The target is a nucleotidyltransferase domain-containing protein from a candidate division KSB1 bacterium, or possibly just one domain of it. The binding site brings together its N-terminal helix, its C-terminal strand and neighboring segments.

Target sequence: MIVNTIVKHAKAARIILFGSRARQDAHPRSDYDVAIDDPQLTPALLAKLRAELEALPTLLNIDLVWINHAAPVLRHRILSEGKTLYE

The starting antibody Fv: VH: EVQLVESGGGLVQPGGSLRLSCAASGFTFSDSSMSWVRQAPGKGLEWVANIQRDGGRTYYLDSLKGRFTISRDNAKNSLYLQMNSLRAEDTAVYYCARAGYRDLKDNKPWGQGTLVTVSS VL: DIQMTQSPSSLSASVGDRVTITCRASQGILSVLAWYQQKPGKAPKLLLYAITNLASGVPSRFSGSGSGTDFTLTISSLQPEDFATYYCQQKDIDTTTFGQGTKVEIK

Predicted structure:
């Protein structure tokens, strides 16, 4: 659901899972922390993606981070612990 | 033009070993995750293994863990599959393929396959 | 392990027919769905990825749809070159699983 929703609008993106689910220390109700690597993404498209992800038929929160604009500490964490979902 | 060319298939007895190779050209090999996929004669497709673009992580069909090893050499644009303790059920055509969908301009073709026959 | 169930296993159709192939996937919230075409003696060819997106060079008579665990490949007007076996594929972080295939035959 998450990957297919993002790729519908950002076909060239790399999509990375990070946070507790990537570390494998999540419980069943933990958030999904998802990073999108797409230099051609726009703030408008990012907002649309967040809205579509929020509309998905799931009770879980999906946090989408645009890695190309993330603070250096967050970017390092995503790249060090992250698992690539789509490339 | 993207090309993937598999080699190293052949006839081998049960318990034997083979090493498959895949030569890649026409794309930036070091930016692509890669897969091996097999197809037994008259049967469907079965995924064998994936390897990340830098070789950092490998993934296998559970039943093949410990017998098969995927590897790559980015300097030689080459993908490998080391197959040990071969069994009759490993008889198949083995395909090399790119694992991702990024940059679909090249339609991401598979290789032509190389036949592995495990028979006494 | 993820299971992919394709139906039907085979079908017969005439040129010009509308053909629908279904795939039921153990869809995880993270997985990606694709469709492949394979002709005898040839390597598989990517048709669709992420449910609905056509791969480069694939004719518009091919379309994909679905949600949840149920997905369809539709060929709106079957052509002579479309007689082949079709596979769905689910890709997750750790695994990739193909459906068992659907053979589309003439008549």
């Amino acid at each position: 659901m998450i990957v297919n929703t993002i790729v519908k609008h950002a076909k060239a993106a790399r999509i990375i899972l990070f946070g507790s689910r990537a570390r494998q220390d999540a419980h069943p109700r933990s958030d999904y922390d998802v990073a999108i690597d797409d230099p051609q993404l726009t703030p408008a498209l990012l907002a649309k993606l967040r809205a579509e992800l929020e509309a998905l038929p799931t009770l879980l929160n999906i946090d989408l981070v645009w890695i190309n604009h993330a603070a250096p500490v967050l970017r390092h964490r995503i790249l060090s612990e992250g698992k690539t979902l789509y490339e | 033009e993207v090309q993937l060319v598999e080699s190293g298939g052949g006839l081998v007895q049960p318990g034997g070993s083979l090493r498959l190779s895949c030569a890649a050209s026409g794309f930036t090999f070091s930016d692509s995750s890669m897969s091996w996929v097999r197809q037994a004669p008259g049967k469907g497709l079965e995924w064998v293994a994936n390897i990340q673009r830098d070789g950092g992580r490998t993934y296998y069909l559970d039943s093949l863990k410990g017998r098969f090893t995927i590897s790559r050499d980015n300097a030689k644009n080459s993908l490998y599959l080391q197959m040990n303790s071969l069994r009759a059920e490993d008889t198949a055509v083995y395909y090399c393929a790119r694992a991702g969908y990024r940059d679909l301009k090249d339609n991401k073709p598979w290789g032509q396959g190389t036949l592995v026959t495990v028979s006494s | 392990d993820i299971q992919m169930t394709q139906s039907p296993s085979s079908l017969s159709a005439s040129v010009g027919d509308r053909v629908t192939i279904t795939c039921r996937a153990s869809q995880g919230i993270l997985s990606v769905l694709a469709w492949y075409q394979q002709k005898p003696g040839k390597a598989p060819k990517l048709l669709l990825y992420a449910i609905t997106n056509l791969a480069s060079g694939v004719p518009s008579r091919f379309s994909g749809s679905g949600s949840g665990t149920d997905f369809t490949l539709t060929i709106s007007s079957l052509q002579p070159e479309d007689f082949a076996t079709y596979y769905c594929q689910q890709k997750d972080i750790d695994t990739t699983t193909f459906g068992q295939g659907t053979k589309v035959e003439i008549k």

H: marks the antibody's heavy chain and L: its light chain, each numbered sequentially, while target residues have no prefix. All structures and binding effects here are computed, not measured. In each round, a script makes swaps in the best design so far, the incumbent, and the variant is compared with it.

## Round 1: CDR-H3 and CDR-L1

What do H:G100V, H:Y101F and L:S31G do together? H:G100 grazes E87, H:Y101 rests on Y86 and makes a backbone hydrogen bond with E87, and L:S31 hydrogen-bonds through its backbone to N4.

Result: The trio is predicted to destabilize the complex, and the starting design stays. No reliable pose emerges, so the cause is unclear.

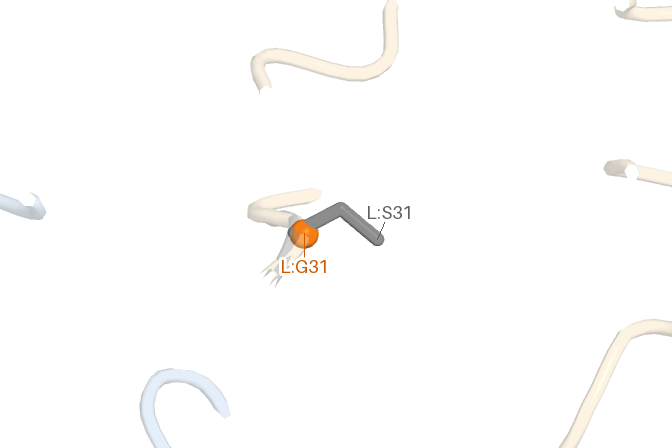
L:S31G, with no target residue near enough to draw; close-ups show old side chains in gray, new ones in orange and target residues in blue. Dashes in these pictures mark polar contacts in a single prediction; the text follows the consensus of the predictions, so the two can differ.

## Round 2: Beside the first helix

L:V32 in CDR-L1 touches V3, and L:I51 in CDR-L2 touches N4. How do the larger side chains of L:V32I and L:I51F fare?

Result: Destabilization is predicted, and both are dropped. Crowding against the helix is possible, but the pose is too uncertain to tell.

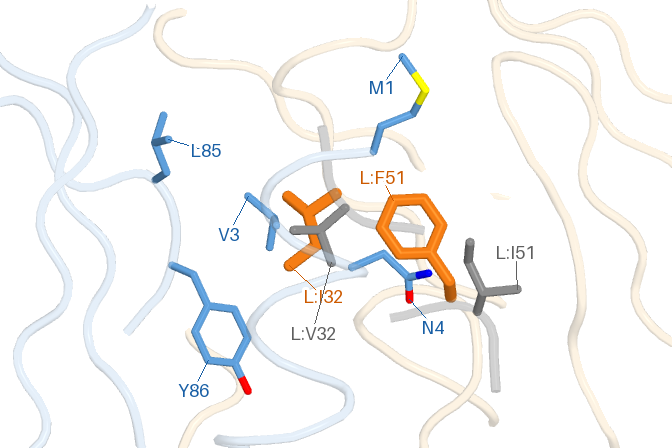
L:V32I and L:I51F with M1, V3, N4, L85 and Y86.

## Round 3: Two small residues

What about H:G100E with L:A50F? The glycine only brushes E87, while the CDR-L2 alanine sits against V7.

Result: These swaps are predicted to destabilize the complex and are discarded. There is no dependable pose, though a glutamate could repel E87 and a phenylalanine may not fit beside V7.

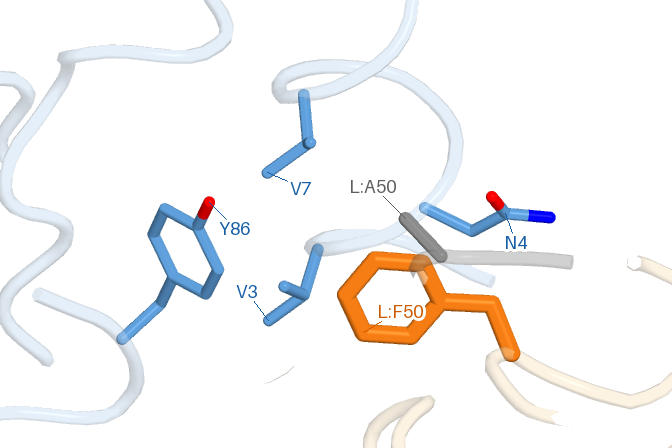
L:A50F with V3, N4, V7 and Y86.

## Round 4: Glancing contacts

H:G100 hardly reaches E87, and L:Q27 in CDR-L1 hardly reaches M1. Do H:G100M and L:Q27A matter?

Result: The prediction is a less stable complex with no trustworthy pose, so the incumbent remains. H:G100 may have little room for a side chain, but it has never been changed alone.

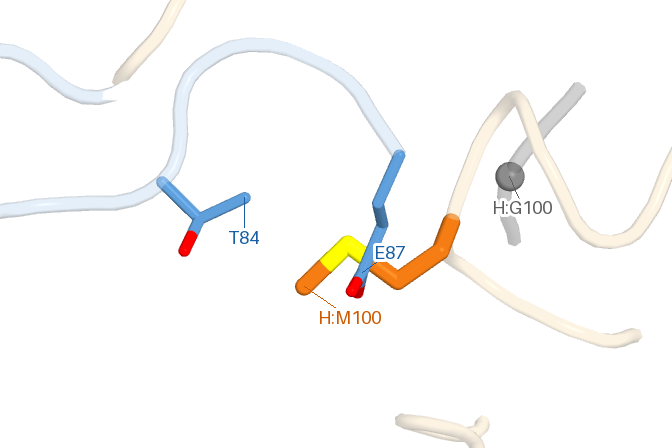
H:G100M, laid onto the incumbent's pose, with T84 and E87.

## Round 5: CDR-H2 and CDR-L1

What follows from H:D54W and L:I29L? H:D54 has no steady partner. L:I29 makes backbone hydrogen bonds with M1 and I2 and nestles against them, Y32 and T58.

Result: The pair is predicted to stabilize the complex and forms the new incumbent. H:W54 lies against I16 and L79, while L:L29 keeps the isoleucine's contacts. Elsewhere, H:D31 gains a salt bridge and hydrogen bond to R14, H:R102 reaches Y86, and L:S31 loses its bond to N4. Burying hydrophobic surface under the tryptophan plausibly helps, though its share is not isolated.

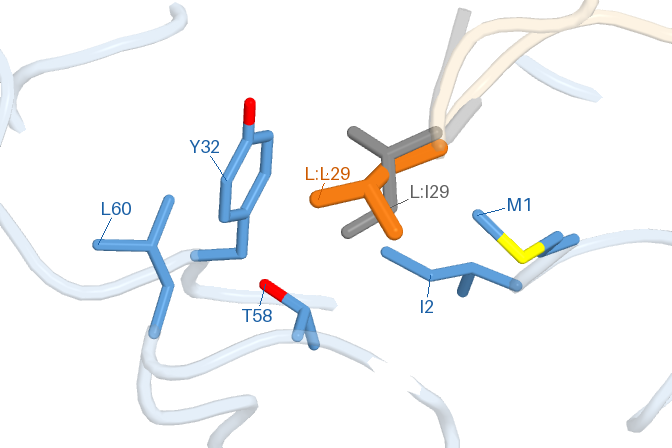
L:I29L with M1, I2, Y32, T58 and L60.

## Round 6: Position L:30

L:L30 in CDR-L1 lies against Y32 and L85. How does L:L30Y compare?

Result: This single swap is predicted to destabilize the complex, so leucine stays. No clear pose is found, but a rigid ring with a polar tip may fit this hydrophobic spot poorly.

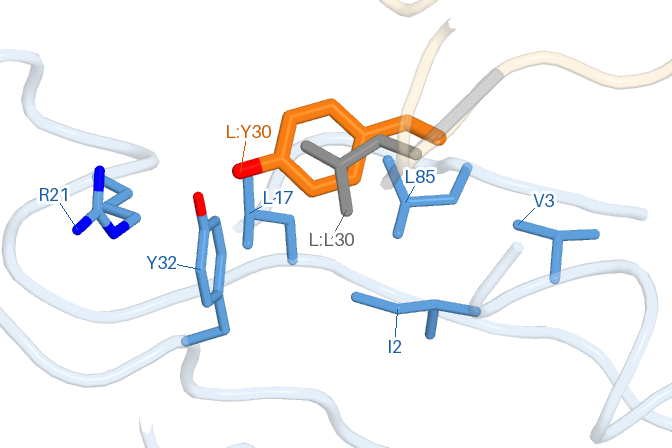
L:L30Y with I2, V3, L17, R21, Y32 and L85.

## Round 7: Position L:29

What does L:L29M do where leucine contacts M1, I2, Y32 and T58?

Result: Predicted stability is essentially unchanged, and the incumbent holds. Methionine keeps the same packing and backbone bonds, and L:L30 picks up L17. Backbone bonds need no particular side chain, which may explain the tolerance.

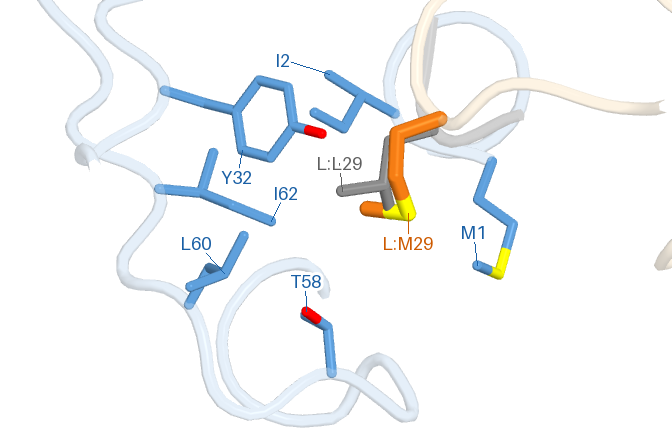
L:L29M with M1, I2, Y32, T58, L60 and I62.

## Round 8: An arginine and a leucine

H:R102 in CDR-H3 touches A12, R14, Y86 and E87, hydrogen-bonding to the backbones of A12 and E87, although its charge sits near that of R14. L:L30 touches Y32 and L85. What happens with H:R102F and L:L30V?

Result: A large destabilization is predicted, and neither is kept. The pose is unreliable, but phenylalanine cannot donate a side-chain hydrogen bond, and valine may be too short to replace leucine. Either could be responsible.

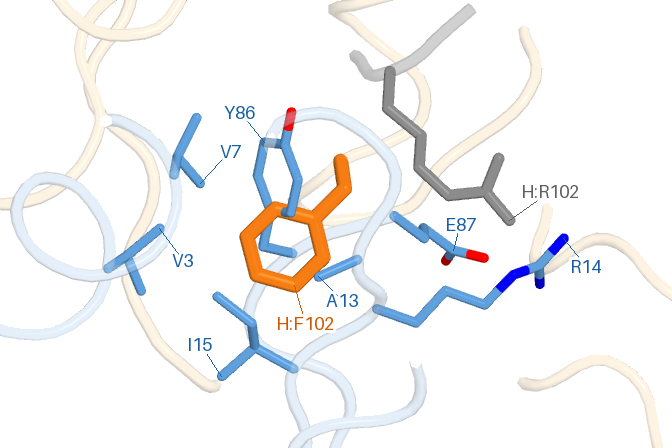
H:R102F, laid onto the incumbent's pose, with V3, V7, A13, R14, I15, Y86 and E87.

## Round 9: Charges in CDR-H2

How do H:R53D, H:G55R and L:V32I combine? H:R53 lies against the similarly charged R14, H:G55 has no lasting contact, and L:V32 touches V3.

Result: Together they are predicted to stabilize the complex, and all carry forward. H:D53 forms a salt bridge with R14, although it sits near the acidic E87 and H:D31 loses its own bridge. H:R55 hydrogen-bonds to the backbones of S80 and E81, L:I32 adds Y86, and L:L30 reaches L17.

Turning repulsion into attraction probably helps, as may offering arginine to the carbonyls at a helix end. The presence of L:V32I here also hints that L:I51F was the trouble in round 2.

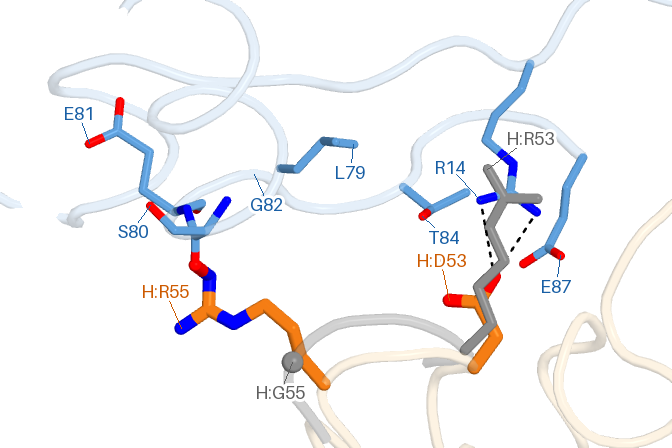
H:R53D and H:G55R with R14, L79, S80, E81, G82, T84 and E87.

## Round 10: CDR-H2 and CDR-L2

H:Q52 skims K83 and T84, H:R55 bonds to the backbones of S80 and E81, and L:I51 touches N4. What is the net effect of H:Q52E, H:R55G and L:I51D?

Result: The complex is predicted to be about as stable as before, so none is adopted. H:E52 hydrogen-bonds to the T84 backbone, L:D51 to N4 and L:D94 to Q24. However, H:G55 loses the arginine's contacts, H:R102 loses its A12 bond, and both H:R102 and L:I32 leave Y86. Gains and losses may cancel.

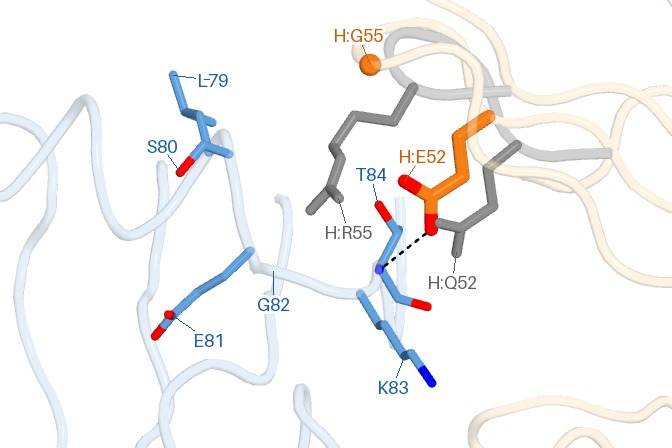
H:R55G and H:Q52E with L79, S80, E81, G82, K83 and T84.

## Round 11: Two acids and a valine

What if H:Q52E and L:I51D come with L:S31V instead? H:Q52 skims K83 and T84, L:I51 touches N4, and L:S31 grazes M1.

Result: This set is predicted to stabilize the complex and takes over as incumbent. H:E52 hydrogen-bonds to T84 and L:D51 to N4, while L:V31 still only grazes M1. H:R55 gains a bond to the L79 backbone and L:D94 meets K83, though H:R57 loses contacts with E81 and K83, and H:R102 its A12 bond.

The acids seem to suit their polar partners. The contrast with round 10 could reflect keeping H:R55, adding the valine, or both.

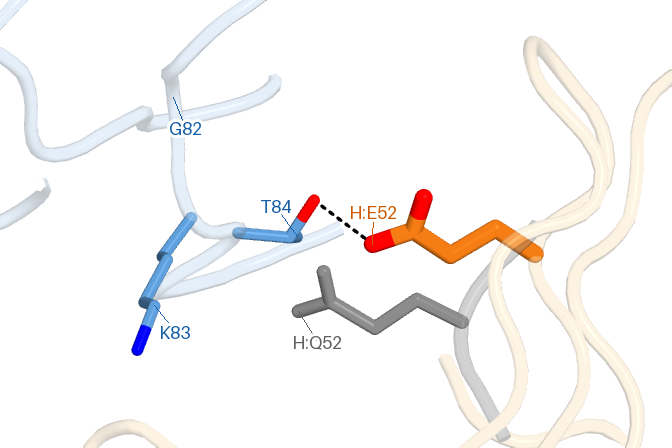
H:Q52E with G82, K83 and T84.

## Round 12: Position L:33

L:L33 in CDR-L1 makes no steady contact with the target. Does L:L33V make a difference?

Result: On its own, the swap is predicted to stabilize the complex, and it is kept. Valine makes no steady contact either, so the interface offers no explanation. It might act by adjusting the loop's shape.

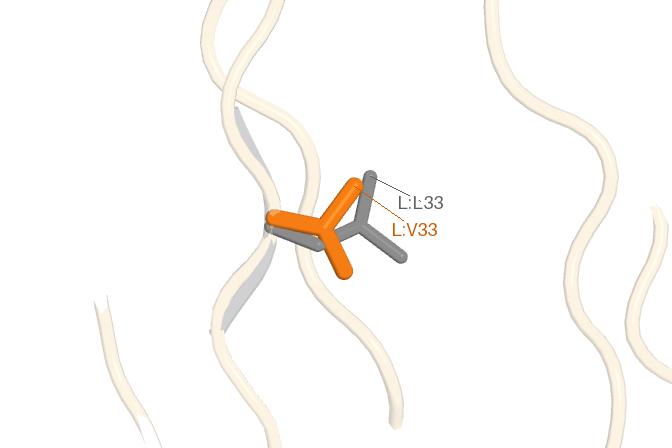
L:L33V, with no target residue near enough to draw.

## Round 13: Across the heavy chain

H:W54 covers R14, I16 and L79, and H:G100 brushes E87. H:R102 lies along A12, A13, R14 and E87, with a backbone bond to E87. How do H:W54D, H:G100K and H:R102H fare?

Result: They are predicted to destabilize the complex, leaving the incumbent in place. H:D54 has no steady partner, and H:H102 touches only K11 and A12. L:K91 trades packing on L85 for a bond to its backbone. H:K100 reaches E87 and H:R55 bonds to T84, but these apparently cannot offset the losses.

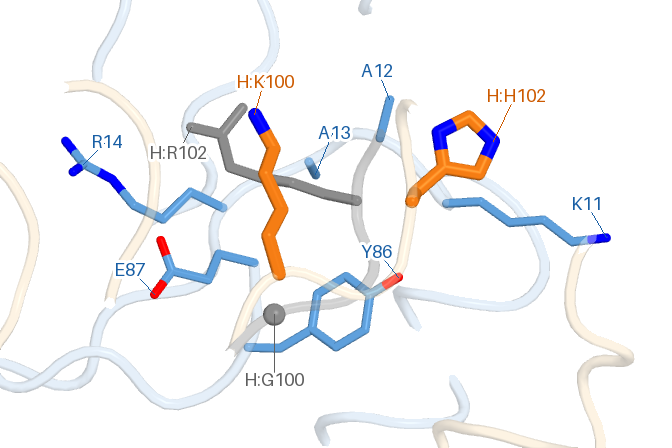
H:R102H and H:G100K with K11, A12, A13, R14, Y86 and E87.

## Round 14: Along the last strand

What comes of H:S33R, H:Y101H and L:D94N? H:S33 in CDR-H1 hydrogen-bonds to E87, and H:Y101 rests on Y86. L:D94 in CDR-L3 bonds to Q24 and forms a salt bridge with K83.

Result: The set is predicted to destabilize the complex greatly and is dropped. H:R33 gains a salt bridge with E87, but H:H101 loses Y86 and L:N94 keeps only a hydrogen bond to K83. H:E52 also loses T84, and H:W54 and H:R55 lose L79, suggesting that the bulky arginine may displace CDR-H2.

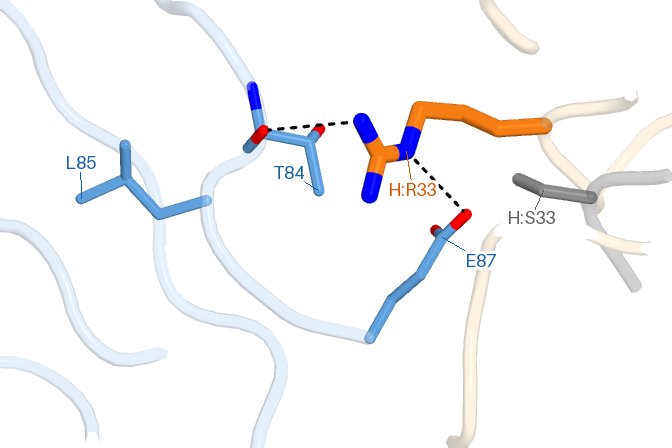
H:S33R with T84, L85 and E87.

## Round 15: Three loops

H:S33 bonds to E87, L:L29 contacts M1, I2, Y32 and T58, and L:I93 in CDR-L3 touches L17 and K83. What do H:S33T, L:L29F and L:I93V change?

Result: Predicted stability barely moves, and the incumbent stands. H:T33 keeps the E87 bond and adds packing, L:F29 keeps its packing but loses the backbone bond to I2, and L:V93 loses L17. H:E52, H:R57 and L:Y49 lose contacts with T84, G82 and Y86, respectively. Preserving each side chain's general character may be what limits the effect.

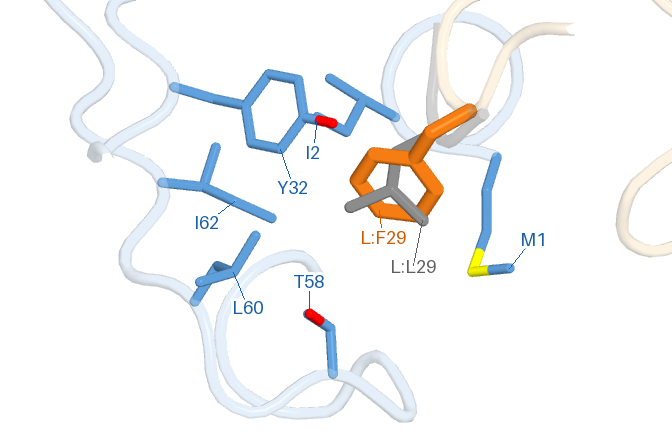
L:L29F with M1, I2, Y32, T58, L60 and I62.

## What this target wants

The best design comes from round 12 and is predicted to form a far more stable complex than the start, with a confidently modelled interface. It carries H:Q52E, H:R53D, H:D54W, H:G55R, L:I29L, L:S31V, L:V32I, L:L33V and L:I51D.

Its sequence: VH: EVQLVESGGGLVQPGGSLRLSCAASGFTFSDSSMSWVRQAPGKGLEWVANIEDWRGRTYYLDSLKGRFTISRDNAKNSLYLQMNSLRAEDTAVYYCARAGYRDLKDNKPWGQGTLVTVSS VL: DIQMTQSPSSLSASVGDRVTITCRASQGLLVIVAWYQQKPGKAPKLLLYADTNLASGVPSRFSGSGSGTDFTLTISSLQPEDFATYYCQQKDIDTTTFGQGTKVEIK

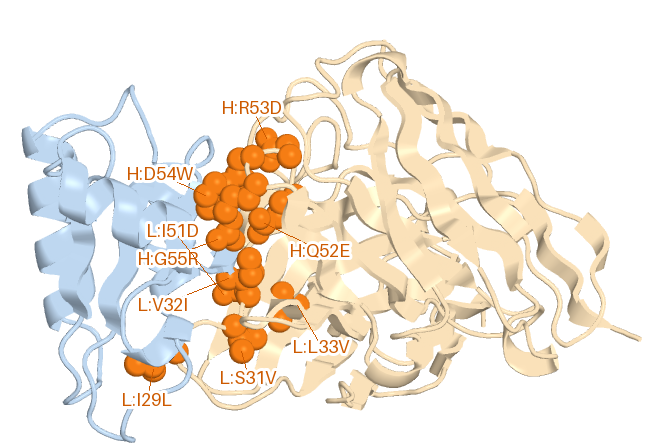
The final complex, with the target in pale blue, the binder in pale orange and side chains that differ from the start as orange spheres.

In the heavy chain, the predictions favor acids at H:52 and H:53 facing T84 and R14, tryptophan at H:54 over I16 and L79, and arginine at H:55 near the helix-end backbone. They also favor keeping a small hydroxyl side chain at H:33 for E87, with H:Y101 and H:R102 holding the target's C-terminus.

In the light chain, they favor a hydrophobic CDR-L1: leucine or methionine at L:29, leucine at L:30, isoleucine at L:32 and, away from the interface, valine at L:33. Aspartates suit L:51 beside N4 and L:94 beside K83.

The predictions argue against tyrosine at L:30. Since the other setbacks involve several swaps at once, they suggest only caution about replacing H:G100, H:Y101 or H:R102, or adding bulk at H:33, L:50 or L:51.